The target is a tail length tape-measure protein, or possibly one domain of it. Its binding site is a long, almost entirely helical surface, where hydrophobic side chains are interspersed with charged and polar ones.

Target sequence: MGNEPDNVTLARLEERLRNIFENQTRESGEREKMEESIKKLSESMGDLSTRLKRVEESITKSEPTIEEFITIKHKVAGAGIFGKWVWAGAGAIIGVLAAARREIFAWFAG

The binder is a 76-residue minibinder made of two helices joined by a loop.

Starting sequence: NEEEKELKKLEKLIKVAEKIAKQFGELGKQIKKVISELESAGIDPEVVEEVKKTIKKQLAKLGKLDDRIVKKVANQ

All structures and binding effects described here are computed, not measured. Each variant changes the binder and is compared with the parent sequence, meaning the best design up to that point.

The first variant combines p.Gln30Ser and p.Gln76Ser. In helix 1, Gln30 hydrogen-bonds to the backbone of target Ser44 and lies against Asp47, Leu48 and Arg51, while the terminal Gln76 meets target Ile70, Lys73 and His74. Together the changes are predicted to improve binding, and both are carried forward. Ser30 hydrogen-bonds to target Asp47 and the Leu48 backbone, and Ser76 trades a hydrogen bond to target His74 for an added one to Lys73. Short polar side chains may fit these spots more easily, though neither change can be credited alone.

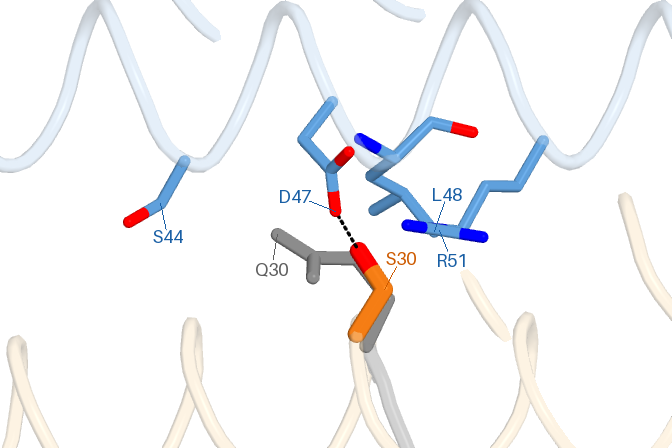
The change p.Gln30Ser, with the old side chain in gray, the new one in orange, and target Ser44, Asp47, Leu48 and Arg51 in blue. Dashes in these pictures mark polar contacts in a single prediction; the text follows the consensus of the predictions, so the two can differ.

In helix 1, p.Leu7Ile and p.Leu13Lys replace two leucines: Leu7 touches target Phe82, and Leu13 sits among target Thr65, Ile66, Phe69 and Ile93. Predicted binding is about the same, so the parent sequence stays. Ile7 meets target Trp85, and Lys13 forms a salt bridge with target Glu68. Lost hydrophobic contacts, including those to target Ile66, Ile72 and Ile93, may cancel the gains.

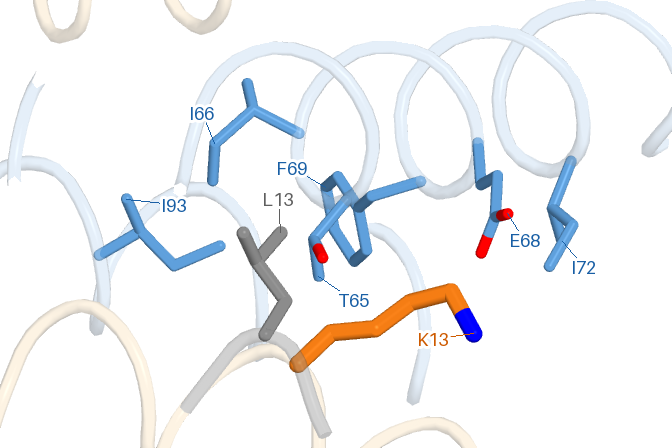
The change p.Leu13Lys among target Thr65, Ile66, Glu68, Phe69 and Ile93.

With p.Gly25Lys, a long side chain replaces a helix 1 glycine that has no consistent target contact. This is predicted to leave binding essentially unchanged, and it is not kept. The lysine only grazes target Glu103 and Ile104, apparently too loosely to help.

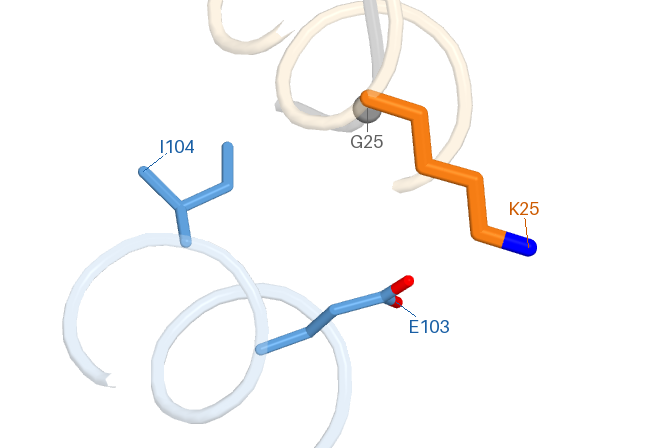
The change p.Gly25Lys near target Glu103 and Ile104.

Helix 2 receives p.Leu59Ser and p.Lys72Glu. Leu59 rests against target Ile104, Phe105 and Phe108, and Lys72 forms a salt bridge with target Glu67. The pair is predicted to diminish binding greatly and is discarded. Ser59 merely brushes target Leu52, while Glu72 finds a new charge partner in target Lys73. Withdrawing a leucine from a hydrophobic patch is the likelier cause, although this variant does not separate the changes.

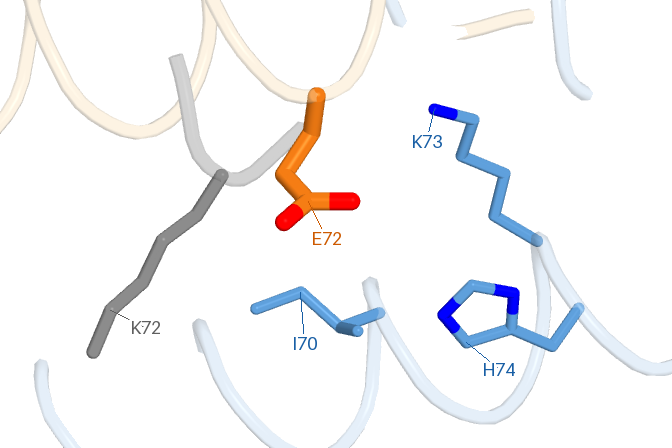
The change p.Lys72Glu beside target Ile70, Lys73 and His74, with the old binder overlaid on the new pose.

The change p.Val16Leu enlarges a helix 1 residue that touches target Ser62. Modelled binding hardly moves, and valine stays. Leu16 also reaches target Thr65, but several binder residues elsewhere lose touch with target Phe108, perhaps offsetting that gain.

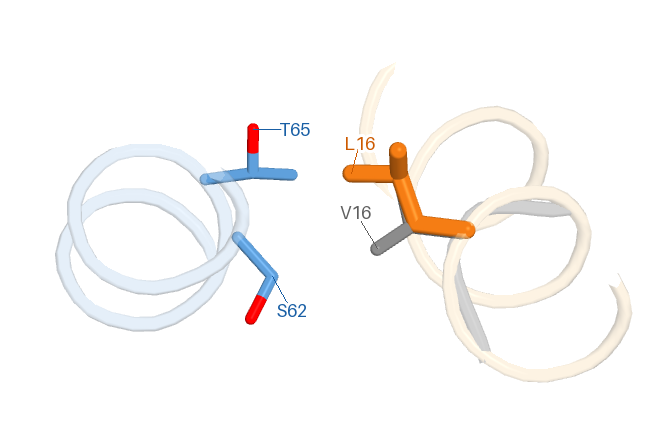
The change p.Val16Leu next to target Ser62 and Thr65.

Near the binder's N terminus, p.Glu2Asn removes the charge from a residue with no lasting target contact. No appreciable effect on binding is predicted, and the parent sequence stands. Asn2 is just as unengaged, which probably explains the indifference.

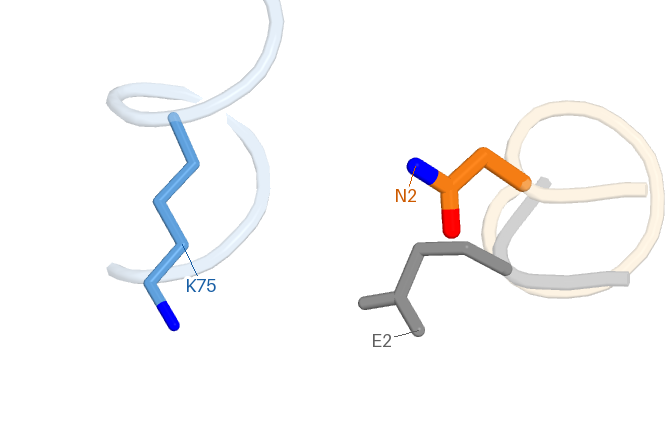
The change p.Glu2Asn, shown with target Lys75.

Another variant joins p.Glu6Ala in helix 1 with p.Ile69Leu in helix 2. Glu6 lies against target Ile72 and Phe82, and Ile69 against target Ile59 and Ile66. This combination is predicted to boost binding and becomes the parent sequence. Ala6 keeps the contact with target Ile72, while Leu69 retains its partners and adds target Leu97, which binder Asp66 now touches too. The benefit could come from removing a charge beside hydrophobic residues, from leucine's different shape, or from the preference of both new residues for helices.

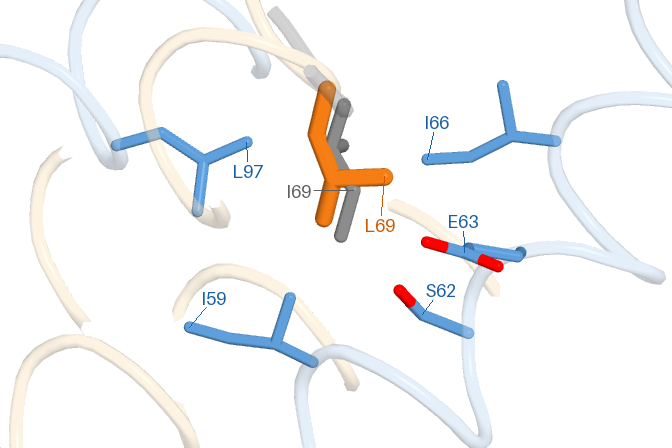
The change p.Ile69Leu among target Ile59, Ser62, Glu63, Ile66 and Leu97.

The changes p.Leu10Ala and p.Ile14Tyr redistribute bulk along helix 1, where Leu10 touches target Phe69 and Gly89 and Ile14 touches target Ile93. Computed binding stays level, so neither is adopted. Ala10 keeps only target Phe69, whereas Tyr14 spreads over target Ala92, Ile93 and Val96. This stretch seems to accommodate either arrangement.

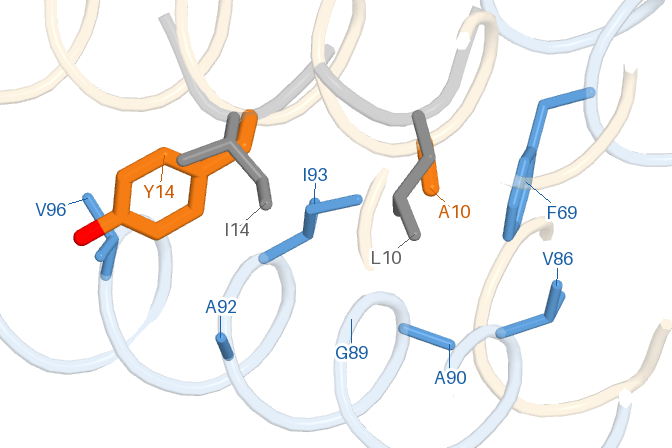
The changes p.Leu10Ala and p.Ile14Tyr facing target Phe69, Gly89, Ala92, Ile93 and Val96.

Next, p.Leu13Ala shortens the helix 1 leucine that sits among target Thr65, Ile66, Phe69 and Ile93. The change is predicted to improve binding and enters the parent sequence. Ala13 still touches target Phe69 and Ile93, binder Val16 now reaches target Thr65, and binder Lys61 gains a salt bridge with target Glu56. A small side chain may let the helices settle together more comfortably, which would also fit the lack of benefit from the long lysine tried here.

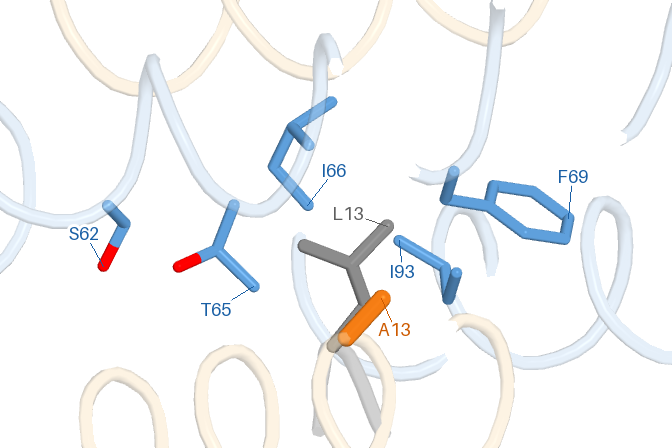
The change p.Leu13Ala amid target Ser62, Thr65, Ile66, Phe69 and Ile93.

On this background p.Leu10Ala is tried alone, trimming the side chain that meets target Phe69 and Gly89. Binding is predicted to be much as before, and leucine remains. Ala10 loses target Gly89, but binder Lys9 picks up target Phe69 and Ile72, and binder Ile14 picks up target Ala92, so the neighbours may compensate.

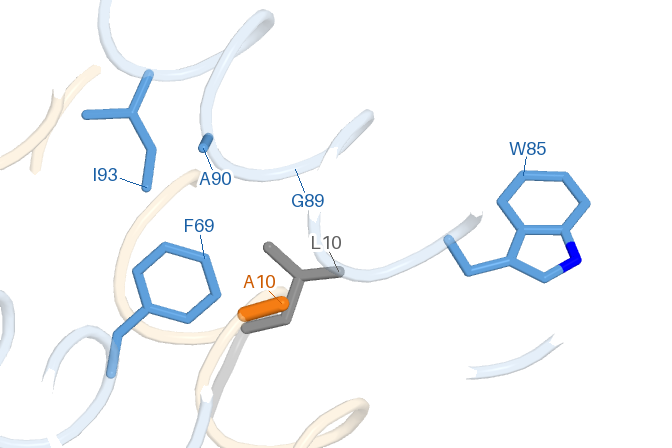
The change p.Leu10Ala with target Phe69, Trp85, Gly89, Ala90 and Ile93.

The pair p.Ala21Leu and p.Val70Ile adds hydrophobic bulk to both helices. Ala21 lightly touches target Val96 and Ala100, and Val70 rests on target Ile94 and Leu97. With predicted binding about equal, the parent sequence is retained. Leu21 settles against target Val96, Ala99 and Ala100, but Ile70 loses target Ile94 and binder Ile14 loses target Ile93, suggesting an even trade.

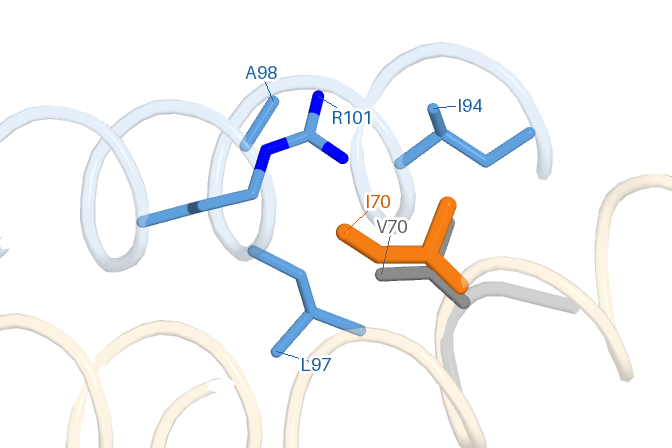
The change p.Val70Ile beside target Ile94, Leu97, Ala98 and Arg101.

The change p.Gly25Lys returns in the current parent sequence, where the glycine still has no regular partner. Again it is neutral for predicted binding and is left out. Lys25 skims target Glu103 without forming a salt bridge, so a nearby opposite charge appears insufficient.

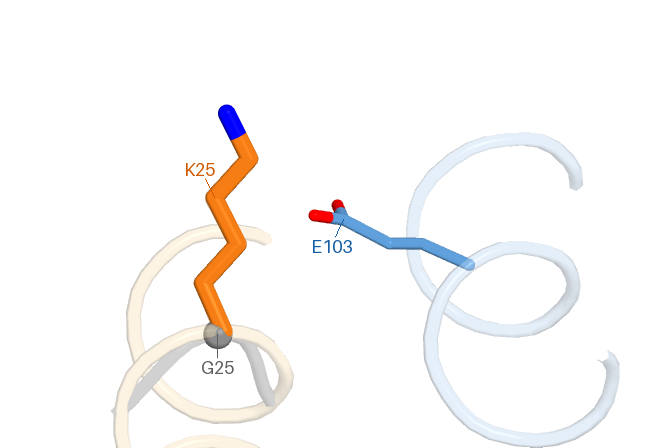
The change p.Gly25Lys, shown with target Glu103.

In the variant with p.Ala17Val and p.Ile43Met, the original helix 1 alanine touches target Val96 and Leu97, and the loop isoleucine touches target Phe21. Expected binding is little altered, and neither change is kept. Both new side chains have the same partners as the old ones, so they probably add little useful contact.

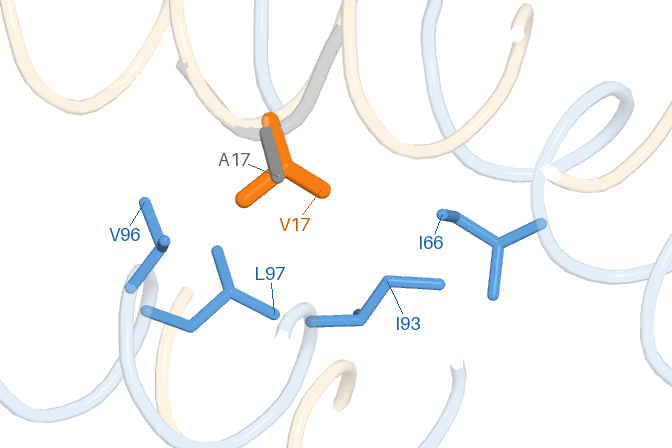
The change p.Ala17Val among target Ile66, Ile93, Val96 and Leu97.

Then come p.Ala6Val and p.Gly63Ile. Ala6 contacts target Ile72, while Gly63 in helix 2 is only just within reach of target Arg101. The variant roughly matches the parent sequence in predicted binding and is set aside. Val6 stays on target Ile72, and Ile63 leans on target Arg101 and Phe105. Possibly balancing this, binder Gln23 loses its hydrogen bond to target Ser58, and binder Lys61 its salt bridge to target Glu56.

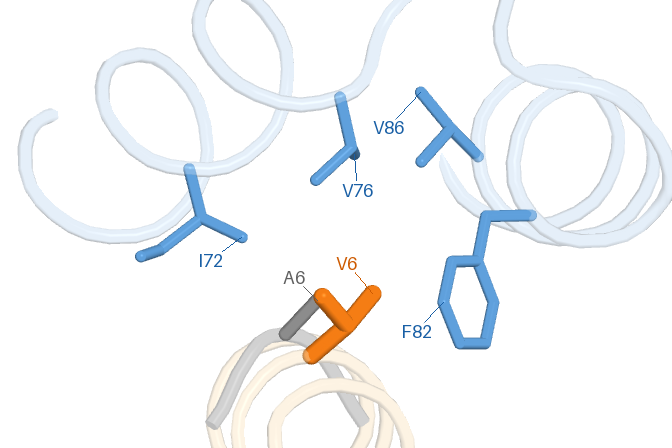
The change p.Ala6Val near target Ile72, Val76, Phe82 and Val86.

Adjacent helix 2 positions receive p.Arg68Glu and p.Leu69Met. Arg68 grazes target Glu63, and Leu69 lies against target Ile59, Glu63 and Leu97. Modelled binding holds steady, so neither is taken up. Glu68 has no persistent contact, while Met69 adds target Ser62 and Ile66 to the leucine's partners. These extra contacts do not explain the flat result.

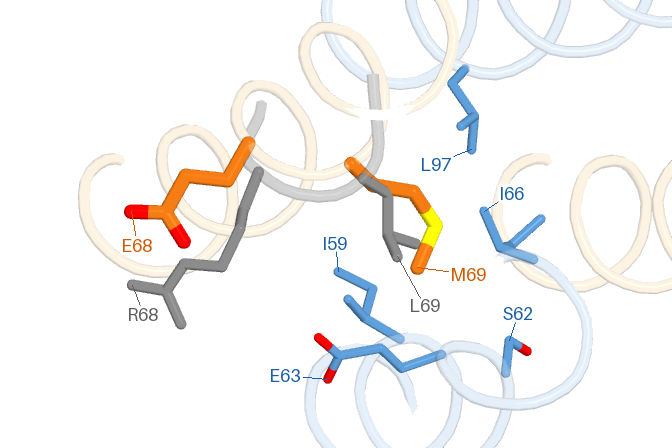
The changes p.Leu69Met and p.Arg68Glu with target Ile59, Ser62, Glu63, Ile66 and Leu97.

The changes p.Glu18Gln and p.Lys72Asn swap charges for amides. Glu18 in helix 1 brushes target Val96, and Lys72 in helix 2 now forms salt bridges with target Glu63 and Glu67. Little difference in binding is predicted, and the parent sequence continues. Gln18 remains peripheral, and Asn72 scarcely reaches target Glu67 and Ile70. The salt bridges seem dispensable, as ion pairs exposed to water often are.

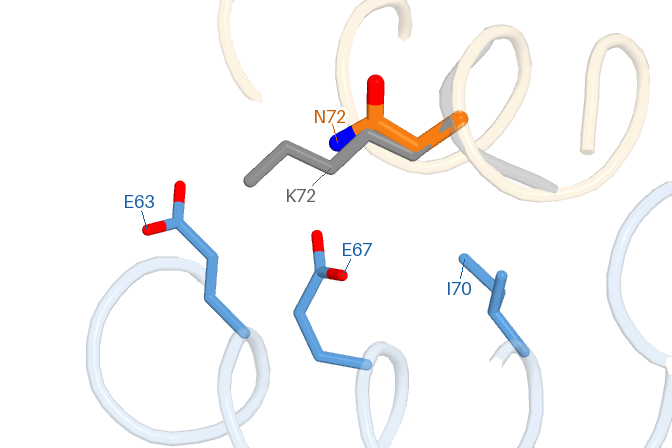
The change p.Lys72Asn beside target Glu63, Glu67 and Ile70.

A further variant carries p.Lys12Glu and p.Leu59Pro. Lys12 in helix 1 touches target Thr65, and Leu59 in helix 2 rests on target Ile104 and Phe108. It is predicted to impair binding severely and is rejected. Glu12 sits near the like charge of target Glu68, while Pro59 keeps target Ile104 but loses Phe108. Proline also lacks the backbone hydrogen that a helix uses for bonding, so repulsion, lost packing and helix distortion may all contribute.

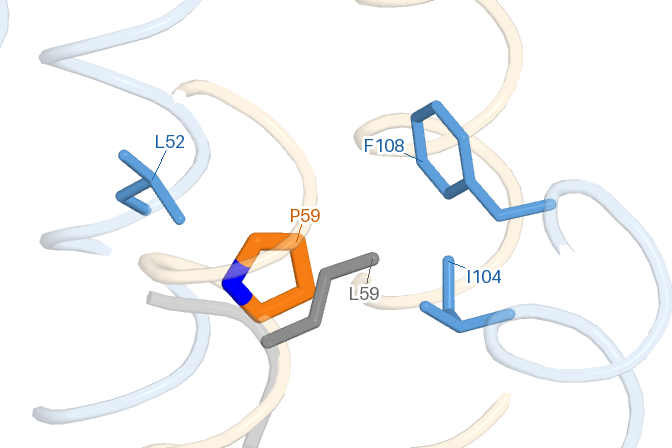
The change p.Leu59Pro with target Leu52, Ile104 and Phe108.

The best design overall carries p.Glu6Ala, p.Leu13Ala, p.Gln30Ser, p.Ile69Leu and p.Gln76Ser. This set is predicted to boost binding greatly over the start, and its interface is modelled with confidence.

Final sequence: NEEEKALKKLEKAIKVAEKIAKQFGELGKSIKKVISELESAGIDPEVVEEVKKTIKKQLAKLGKLDDRLVKKVANS

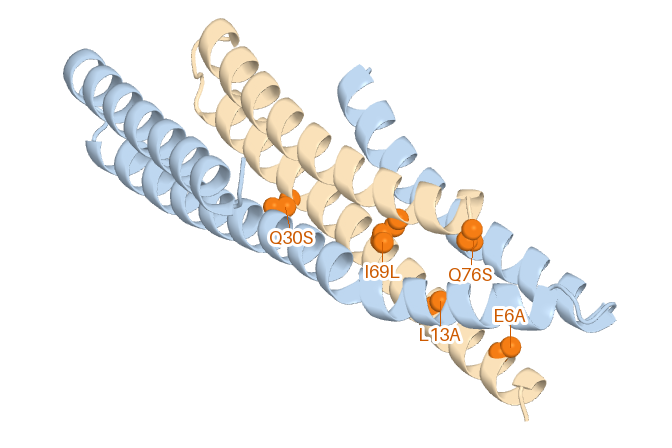
The whole final complex, with the target in pale blue, the binder in pale orange and the side chains that differ from the start as orange spheres.

For this target, the predictions favor a long hydrophobic face on two intact helices. Binder Ile20, Phe24, Leu27, Leu62, Leu65, Leu69 and Val70 cover the surface around target Leu52, Val55, Ile59 and Leu97, and binder Ile31, Ile55 and Leu59 gather around target Phe108. Leucine is worth preserving at binder position 59: both variants that replace it show large predicted losses, although each carries a second change.

Elsewhere the predictions favor small side chains. The clearest case is alanine at binder position 13, facing target Phe69 and Ile93. Hydrogen-bonding serines at binder positions 30 and 76 are supported only as a pair, as is alanine at 6 with leucine at 69. Salt bridges line the modelled interface, including binder Glu26 to target Arg51 and binder Asp67 to target Arg101, but these two are untested, and those of binder Lys72 appear optional.

Variants that add bulk at binder positions 14, 16, 17, 21, 25, 63 or 70 bring no predicted advantage. The changes most plausibly worth avoiding are a small polar residue or a proline at binder position 59, and a negative charge at binder position 12, next to target Glu68.